The target is a DUF4176 domain-containing protein from Bacillota, possibly a single domain of it. The site spans strands, loops and parts of helices, mixing acidic side chains with hydrophobic ones.

Target sequence: MIPLEMPSLLPLGSVVTLKEGSKRIMIIGRLQRDKQTGEWFDYAAVLWPEGLIRSDRVFLFNQEDIRLIHFIGLQDRYEFEFRSVLEEKWKELEQEDKQ

The binder is a nanobody, numbered sequentially along its chain, and starts as: QVQLQESGGGLVQPGGSLRLSCAASGFTISKRRMYWVRQAPGEGREWVSVISPSGTRTYYADSVKGRFTIARDNVKNTLYLLMDSLKSDDTAVYYCAATEGQIAMVGASYHWGQGTQVTVSS

The predicted pose of the binder on its target:
Amino acid sequence: MIPLEMPSLLPLGSVVTLKEGSKRIMIIGRLQRDKQTGEWFDYAAVLWPEGLIRSDRVFLFNQEDIRLIHFIGLQDRYEFEFRSVLEEKWKELEQEDKQ
Amino acid sequence: QVQLQESGGGLVQPGGSLRLSCAASGFTISKRRMYWVRQAPGEGREWVSVISPSGTRTYYADSVKGRFTIARDNVKNTLYLLMDSLKSDDTAVYYCAATEGQIAMVGASYHWGQGTQVTVSS
Repeated sequence: MIPLEMPSLLPLGSVVTLKEGSKRIMIIGRLQRDKQTGEWFDYAAVLWPEGLIRSDRVFLFNQEDIRLIHFIGLQDRYEFEFRSVLEEKWKELEQEDKQ
Repeated sequence: QVQLQESGGGLVQPGGSLRLSCAASGFTISKRRMYWVRQAPGEGREWVSVISPSGTRTYYADSVKGRFTIARDNVKNTLYLLMDSLKSDDTAVYYCAATEGQIAMVGASYHWGQGTQVTVSS
């Protein structure tokens, strides 16, 4: 079991299991806002290996919800550059979310 | 037999305070994402605040930030909205809402309460 205190956002394509679930899910989005509620989430994911069979099967969750990391997705310079942009925004939101 | 029942609404002067309560039965609120949502006459729903199942994440709409506080009491199975510095624009029916499970999903359905009227008027 991989510890859940992650220093940075997982890359797209990472596959995890959540504390409150048993199924594997694959990260397809990071720093996602639920447009309806305004709520920010660290990740959006779909079932692994099914993917987007139906568009309404997208899970929204945060770093602390992750129990297991089964696979870490592609990490190249383009992903690192974009991750840095997201992490700056994430830190801004994290400070605001503590309210 | 899932039920959410709001209470604590009423008439209050601008600058005043209220505490709304939402008593839950048929499920445990610490196992759900819990929301406050308001709707003024002739307007759409505004999602005012949320508290995550763990209690570690909260969100407030910009319109209420700094004035409203979401809280819960897991022993009483009750959600609260503490409203300070109330304005006329806060006049609305206030509903509490809960997700079906612990994990949020795009397009999820919610359990809704019946609502409690808050009126801010001089």

All structures and outcomes here are computed predictions, with nothing measured at the bench. Each round makes substitutions in the binder, which carry forward only if the variant replaces the current lead.

## Round 1: T58I, A104V

What follows from T58I and A104V, where T58 grazes target D97 and A104 rests on target F41 and L60?

Predicted affinity is about the same, so the starting design remains the current lead. Both positions keep their contacts, including a backbone hydrogen bond from 104 to target L60.

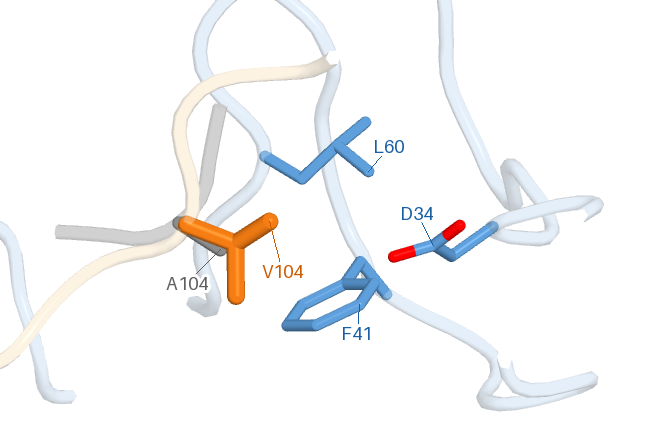
A104V beside target D34, F41 and L60, with the old side chain gray, the new one orange and target residues blue. Each close-up shows one of several predicted models, with close polar atoms joined by dashes; the description keeps to bonds found in a majority of the models.

## Round 2: R33Y

In CDR1, R33 forms a salt bridge with target E39 and lies against target F41. How does R33Y fare?

It is expected to hurt. Tyrosine hydrogen-bonds to target N62 and D65, and the pose shifts. Losing the link to target E39 probably outweighs the new bonds.

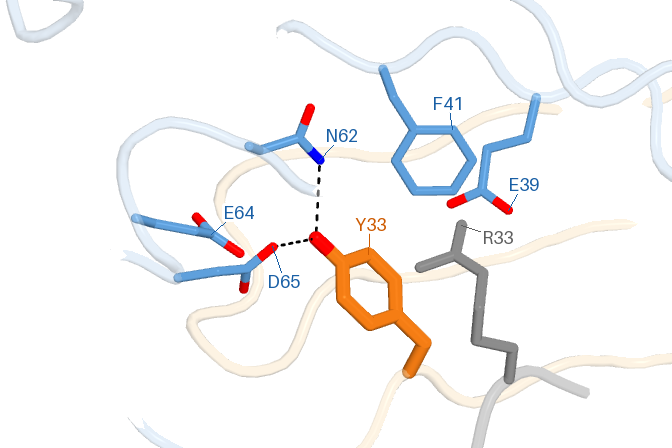
R33Y among target E39, F41, N62 and D65.

## Round 3: R33H, S52N, A104V, S109E

R33 meets target E39 and F41, A104 meets target F41 and L60, and neither serine has a steady partner. What do R33H, S52N, A104V and S109E do together?

They are predicted to improve binding, and all four enter the current lead. H33 hydrogen-bonds to target E39 and nestles against it and F41, while N52 brushes target E64. V104 keeps alanine's contacts, and E109 stays free. Histidine may fit more snugly, but no single substitution can take the credit.

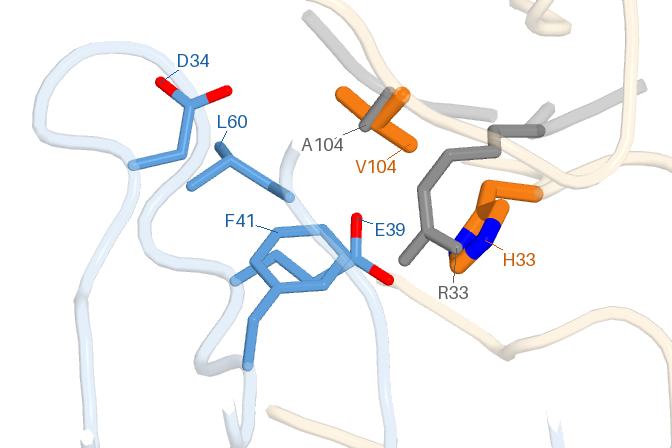
A104V and R33H with target E39, F41 and L60.

## Round 4: Y35R, T58R, Y59A, M105L

Y35 contacts target T37 and E39, T58 grazes target D97, Y59 covers target E39 and W40, and M105 touches target F59. What about Y35R, T58R, Y59A and M105L?

The variant ranks lower. R35 makes a salt bridge with target E39, R58 forms a backbone hydrogen bond with target D97, and L105 touches target R57 and F59. However, A59 gives up tyrosine's packing and its hydrogen bond to the target W40 backbone, a plausible cost.

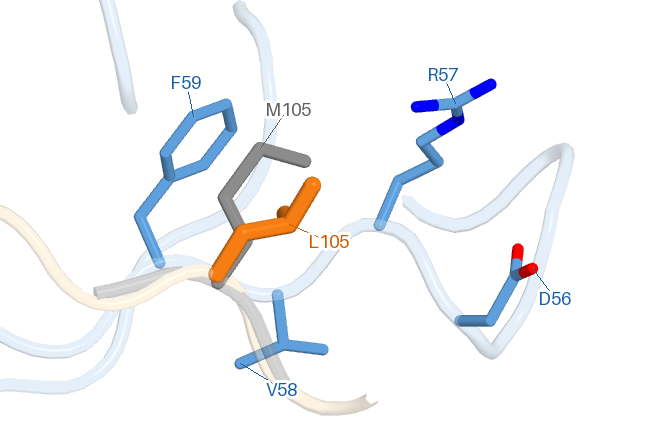
M105L near target R57 and F59.

## Round 5: N52F, R57I

In CDR2, N52 skims target E64, while R57 forms salt bridges with target D42 and E64 and hydrogen-bonds to target N62. What happens with N52F and R57I?

The design is far less likely to bind, by the model, and no reliable pose emerges. Hydrophobic side chains probably suit this acidic patch poorly, though the two effects cannot be separated.

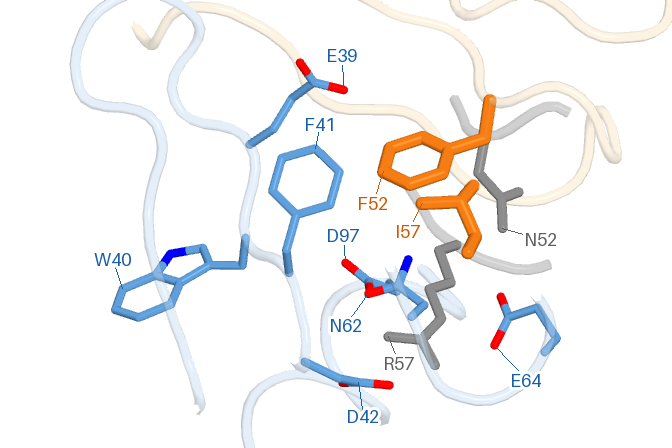
R57I and N52F with target D42, N62 and E64.

## Round 6: M105G

M105, in CDR3, leans on target F59. What does removing its side chain with M105G do?

Predicted affinity is much lower. G105 only skims target D34 and L60, and neighboring I103 and V104 lose some packing. Methionine likely helps seat the loop, whereas glycine removes hydrophobic surface and adds flexibility.

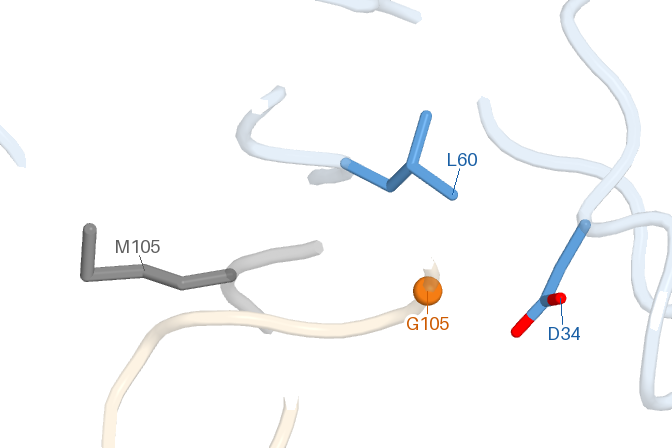
M105G near target D34 and L60, with the old binder laid onto the new pose.

## Round 7: H33Y, Y35F, Q102Y, V104I

H33 and Y35 hydrogen-bond to target E39, Q102 touches target E20 and D65, and V104 sits on target F41 and L60. Where do H33Y, Y35F, Q102Y and V104I leave the design?

It ranks far lower and cannot be placed on the target with confidence. Weaker hydrogen bonding to target E39 may contribute: phenylalanine lacks the hydroxyl, and Y33 loses that partner in round 2.

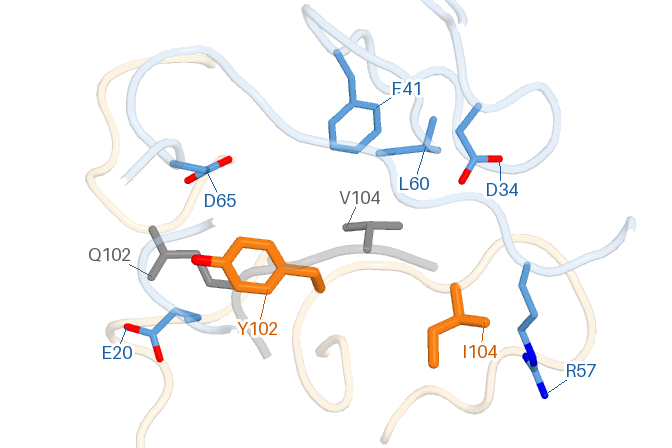
Q102Y and V104I laid onto the earlier pose, near target E20, F41, L60 and D65.

## Round 8: Y35T

Y35 touches target T37 and hydrogen-bonds to target E39. How does the smaller Y35T compare?

The ranking hardly moves, and the current lead stays. T35 keeps target T37 but loses E39, while binder Y110 gains a hydrogen bond to target D34. The tyrosine's bond seems dispensable, perhaps because new contacts compensate.

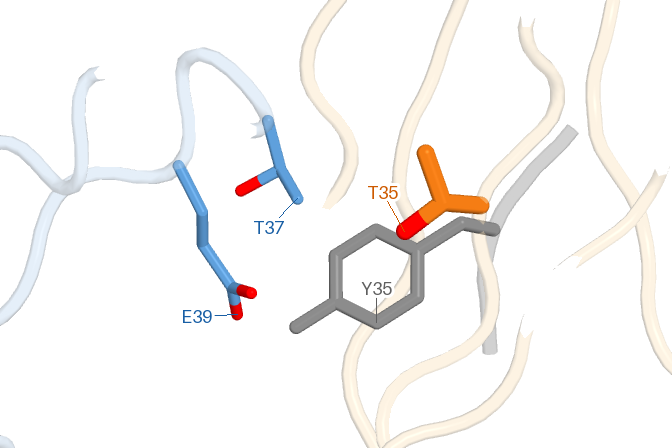
Y35T beside target T37 and E39.

## Round 9: Q102P

Q102 rests against target E20 and hydrogen-bonds to target D65. What is the effect of Q102P?

It is expected to help and joins the current lead. Proline still touches target E20 but loses the hydrogen bond, so the contacts do not explain the gain.

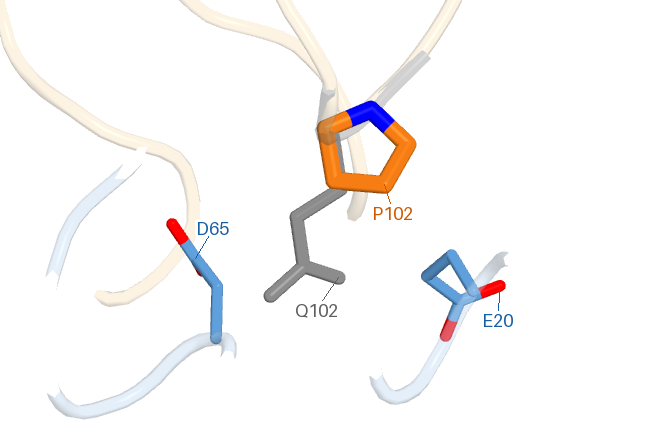
Q102P with target E20 and D65.

## Round 10: H33L, Y35G, R57H, V104L

H33 and Y35 engage target E39, R57 pairs with target D42 and E64, and V104 touches target F41 and L60. What comes of H33L, Y35G, R57H and V104L?

The set is predicted to impair binding severely, leaving no trustworthy pose. Leucine and glycine lack hydrogen-bonding side chains, and histidine is shorter than arginine and mostly neutral, so several links to target acids probably fail together.

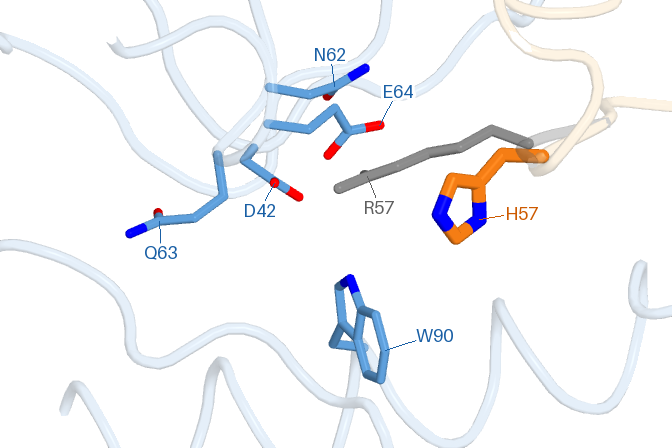
R57H laid onto the earlier pose, near target D42, N62 and E64.

## Round 11: T56S

T56 only just reaches target E64. Does T56S matter?

Predicted affinity is essentially unchanged, and threonine stays. Serine makes the same faint contact, suggesting that the methyl group contributes little.

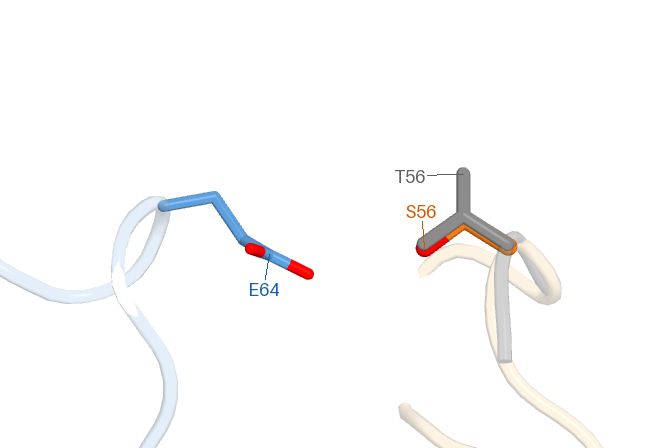
T56S beside target E64.

## Round 12: H33S, P102L, V104A, E109S

H33 lies against target E39 and F41, P102 against target E20, and V104 against target F41 and L60, while E109 has no steady partner. How do H33S, P102L, V104A and E109S fare?

By the model, this variant is less likely to bind. S33 keeps the hydrogen bond to target E39 but loses the ring's packing, and L102 merely grazes target E20. Either loss could matter, since contacts at 104 and 109 are unchanged.

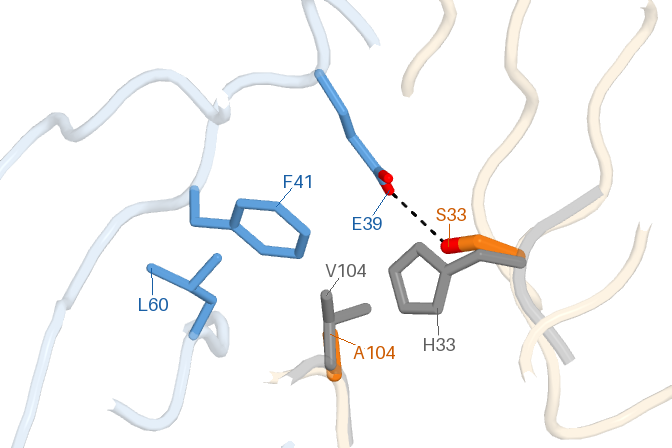
V104A and H33S with target E39, F41 and L60.

## Round 13: T56S, T58I, T99D, P102L

T56 and T58 brush target E64 and D97 respectively, T99 makes no lasting contact, and P102 touches target E20. What follows from T56S, T58I, T99D and P102L?

They are expected to hurt greatly, and the pose becomes uncertain. The first two appear tolerated in earlier rounds, so suspicion falls on T99D, P102L or the combination, perhaps through an altered CDR3 shape.

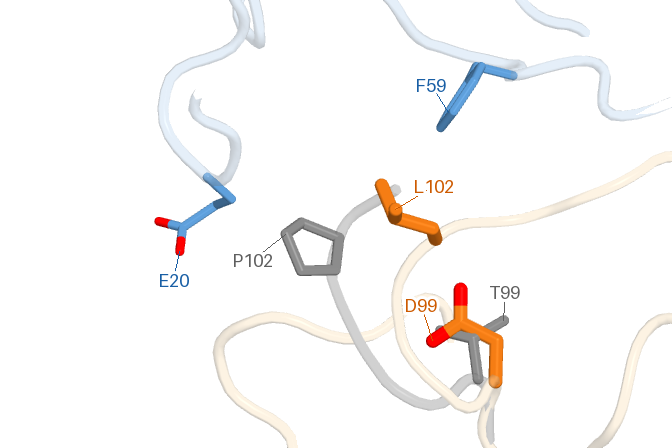
P102L and T99D laid onto the earlier pose, near target E20 and F59.

## Round 14: I103F, V106D

I103 touches target L18, E20 and F59, and V106 lies on target V58 and L60. What do I103F and V106D change?

Predicted affinity is lower. F103 keeps the same partners, while D106 retains a backbone hydrogen bond to target V58 but loses valine's packing. A charge facing this hydrophobic surface is the likelier cause.

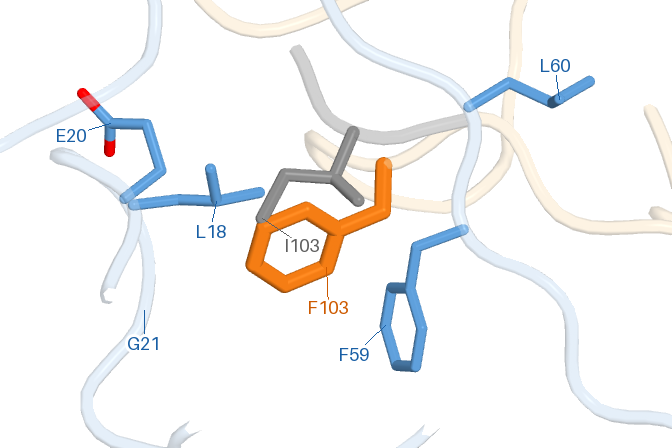
I103F among target L18, E20 and F59.

## Round 15: G101H, P102G, G107N, A108G

What about G101H, P102G, G107N and A108G, where only P102 has a steady partner, target E20?

The variant ranks about level and is not kept. G102 loses that contact, and N107 brushes target D56. These positions seem permissive, although opposing effects could cancel.

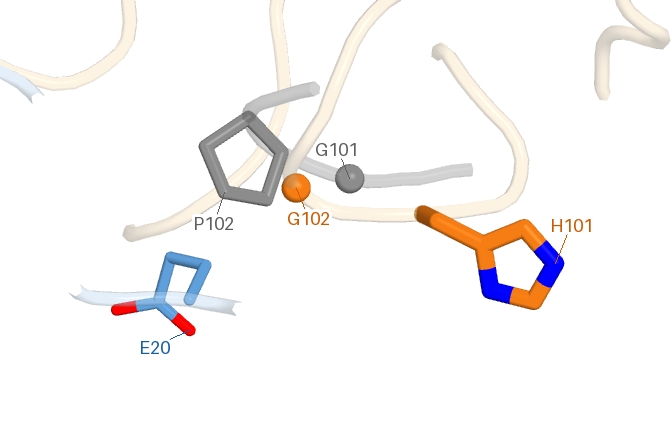
P102G and G101H near target E20.

## Round 16: E100A, G101D

Neither E100 nor G101 steadily touches the target. What happens when E100A and G101D move a negative charge one place along CDR3?

The pair is predicted to improve binding and enters the current lead. Neither new residue gains a steady partner, and packing is lost between I103 and target L18 and between V104 and target L60. Contacts leave the gain unexplained; a change in the loop's preferred shape is one possibility.

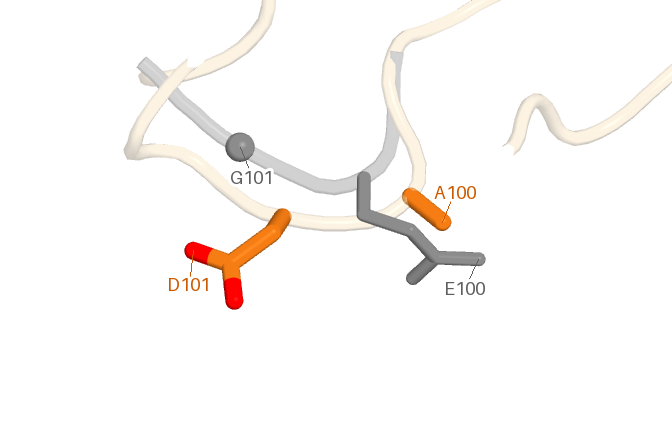
E100A and G101D, with no target residue close enough to draw.

## Round 17: H33R, R57Y, Y59M, M105Q

H33 engages target E39, R57 target D42 and E64, Y59 target E39 and W40, and M105 target R57 and F59. How do H33R, R57Y, Y59M and M105Q compare?

The design ranks much lower. R33 forms a salt bridge with target E39, and Q105 hydrogen-bonds to target R57. Y57, however, trades its salt bridges for a hydrogen bond to target D97, and M59 loses target W40. Those CDR2 losses plausibly dominate.

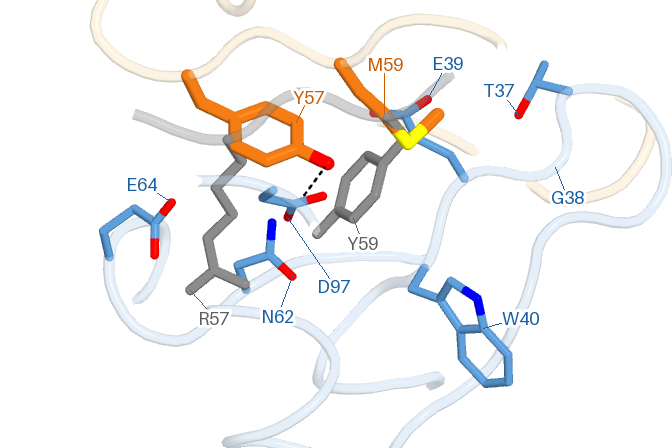
Y59M and R57Y with target E39, W40, E64 and D97.

## What the predictions favor

The best design, from round 16, ranks far higher than the start and carries R33H, S52N, E100A, G101D, Q102P, A104V and S109E.

Final sequence: QVQLQESGGGLVQPGGSLRLSCAASGFTISKRHMYWVRQAPGEGREWVSVINPSGTRTYYADSVKGRFTIARDNVKNTLYLLMDSLKSDDTAVYYCAATADPIVMVGAEYHWGQGTQVTVSS

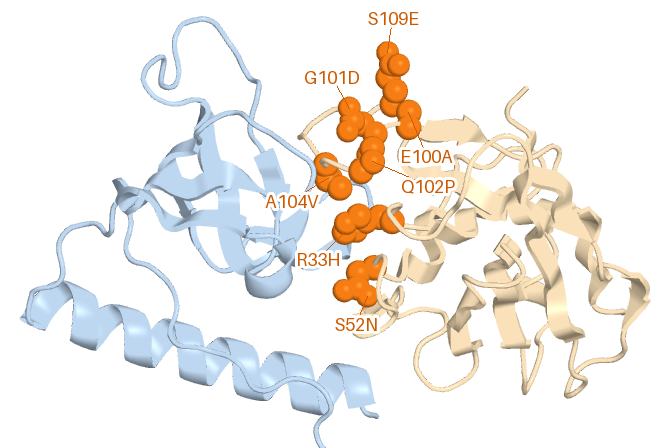
The final complex, target pale blue and binder pale orange, with side chains that differ from the start as orange spheres.

Against the target's acids, the predictions favor positive or hydrogen-bonding side chains: arginine at binder 57 for target D42 and E64, and a residue at 33, such as histidine, that bonds to target E39 while touching F41. Tyrosine at binder 59 adds packing and a hydrogen bond at target W40. Support for these choices comes mostly from grouped substitutions.

In CDR3, they favor hydrophobic side chains at 103 to 106, covering target F41, V58, F59 and L60, with backbone hydrogen bonds from binder 104 and 106. Proline at 102 and the A100 and D101 pair are also preferred, while binder 35 and 56 tolerate smaller hydroxyl side chains.

The predictions argue against tyrosine at binder 33 and glycine at 105 and, less directly, against replacing binder R57 or Y59 or putting an acid at 106.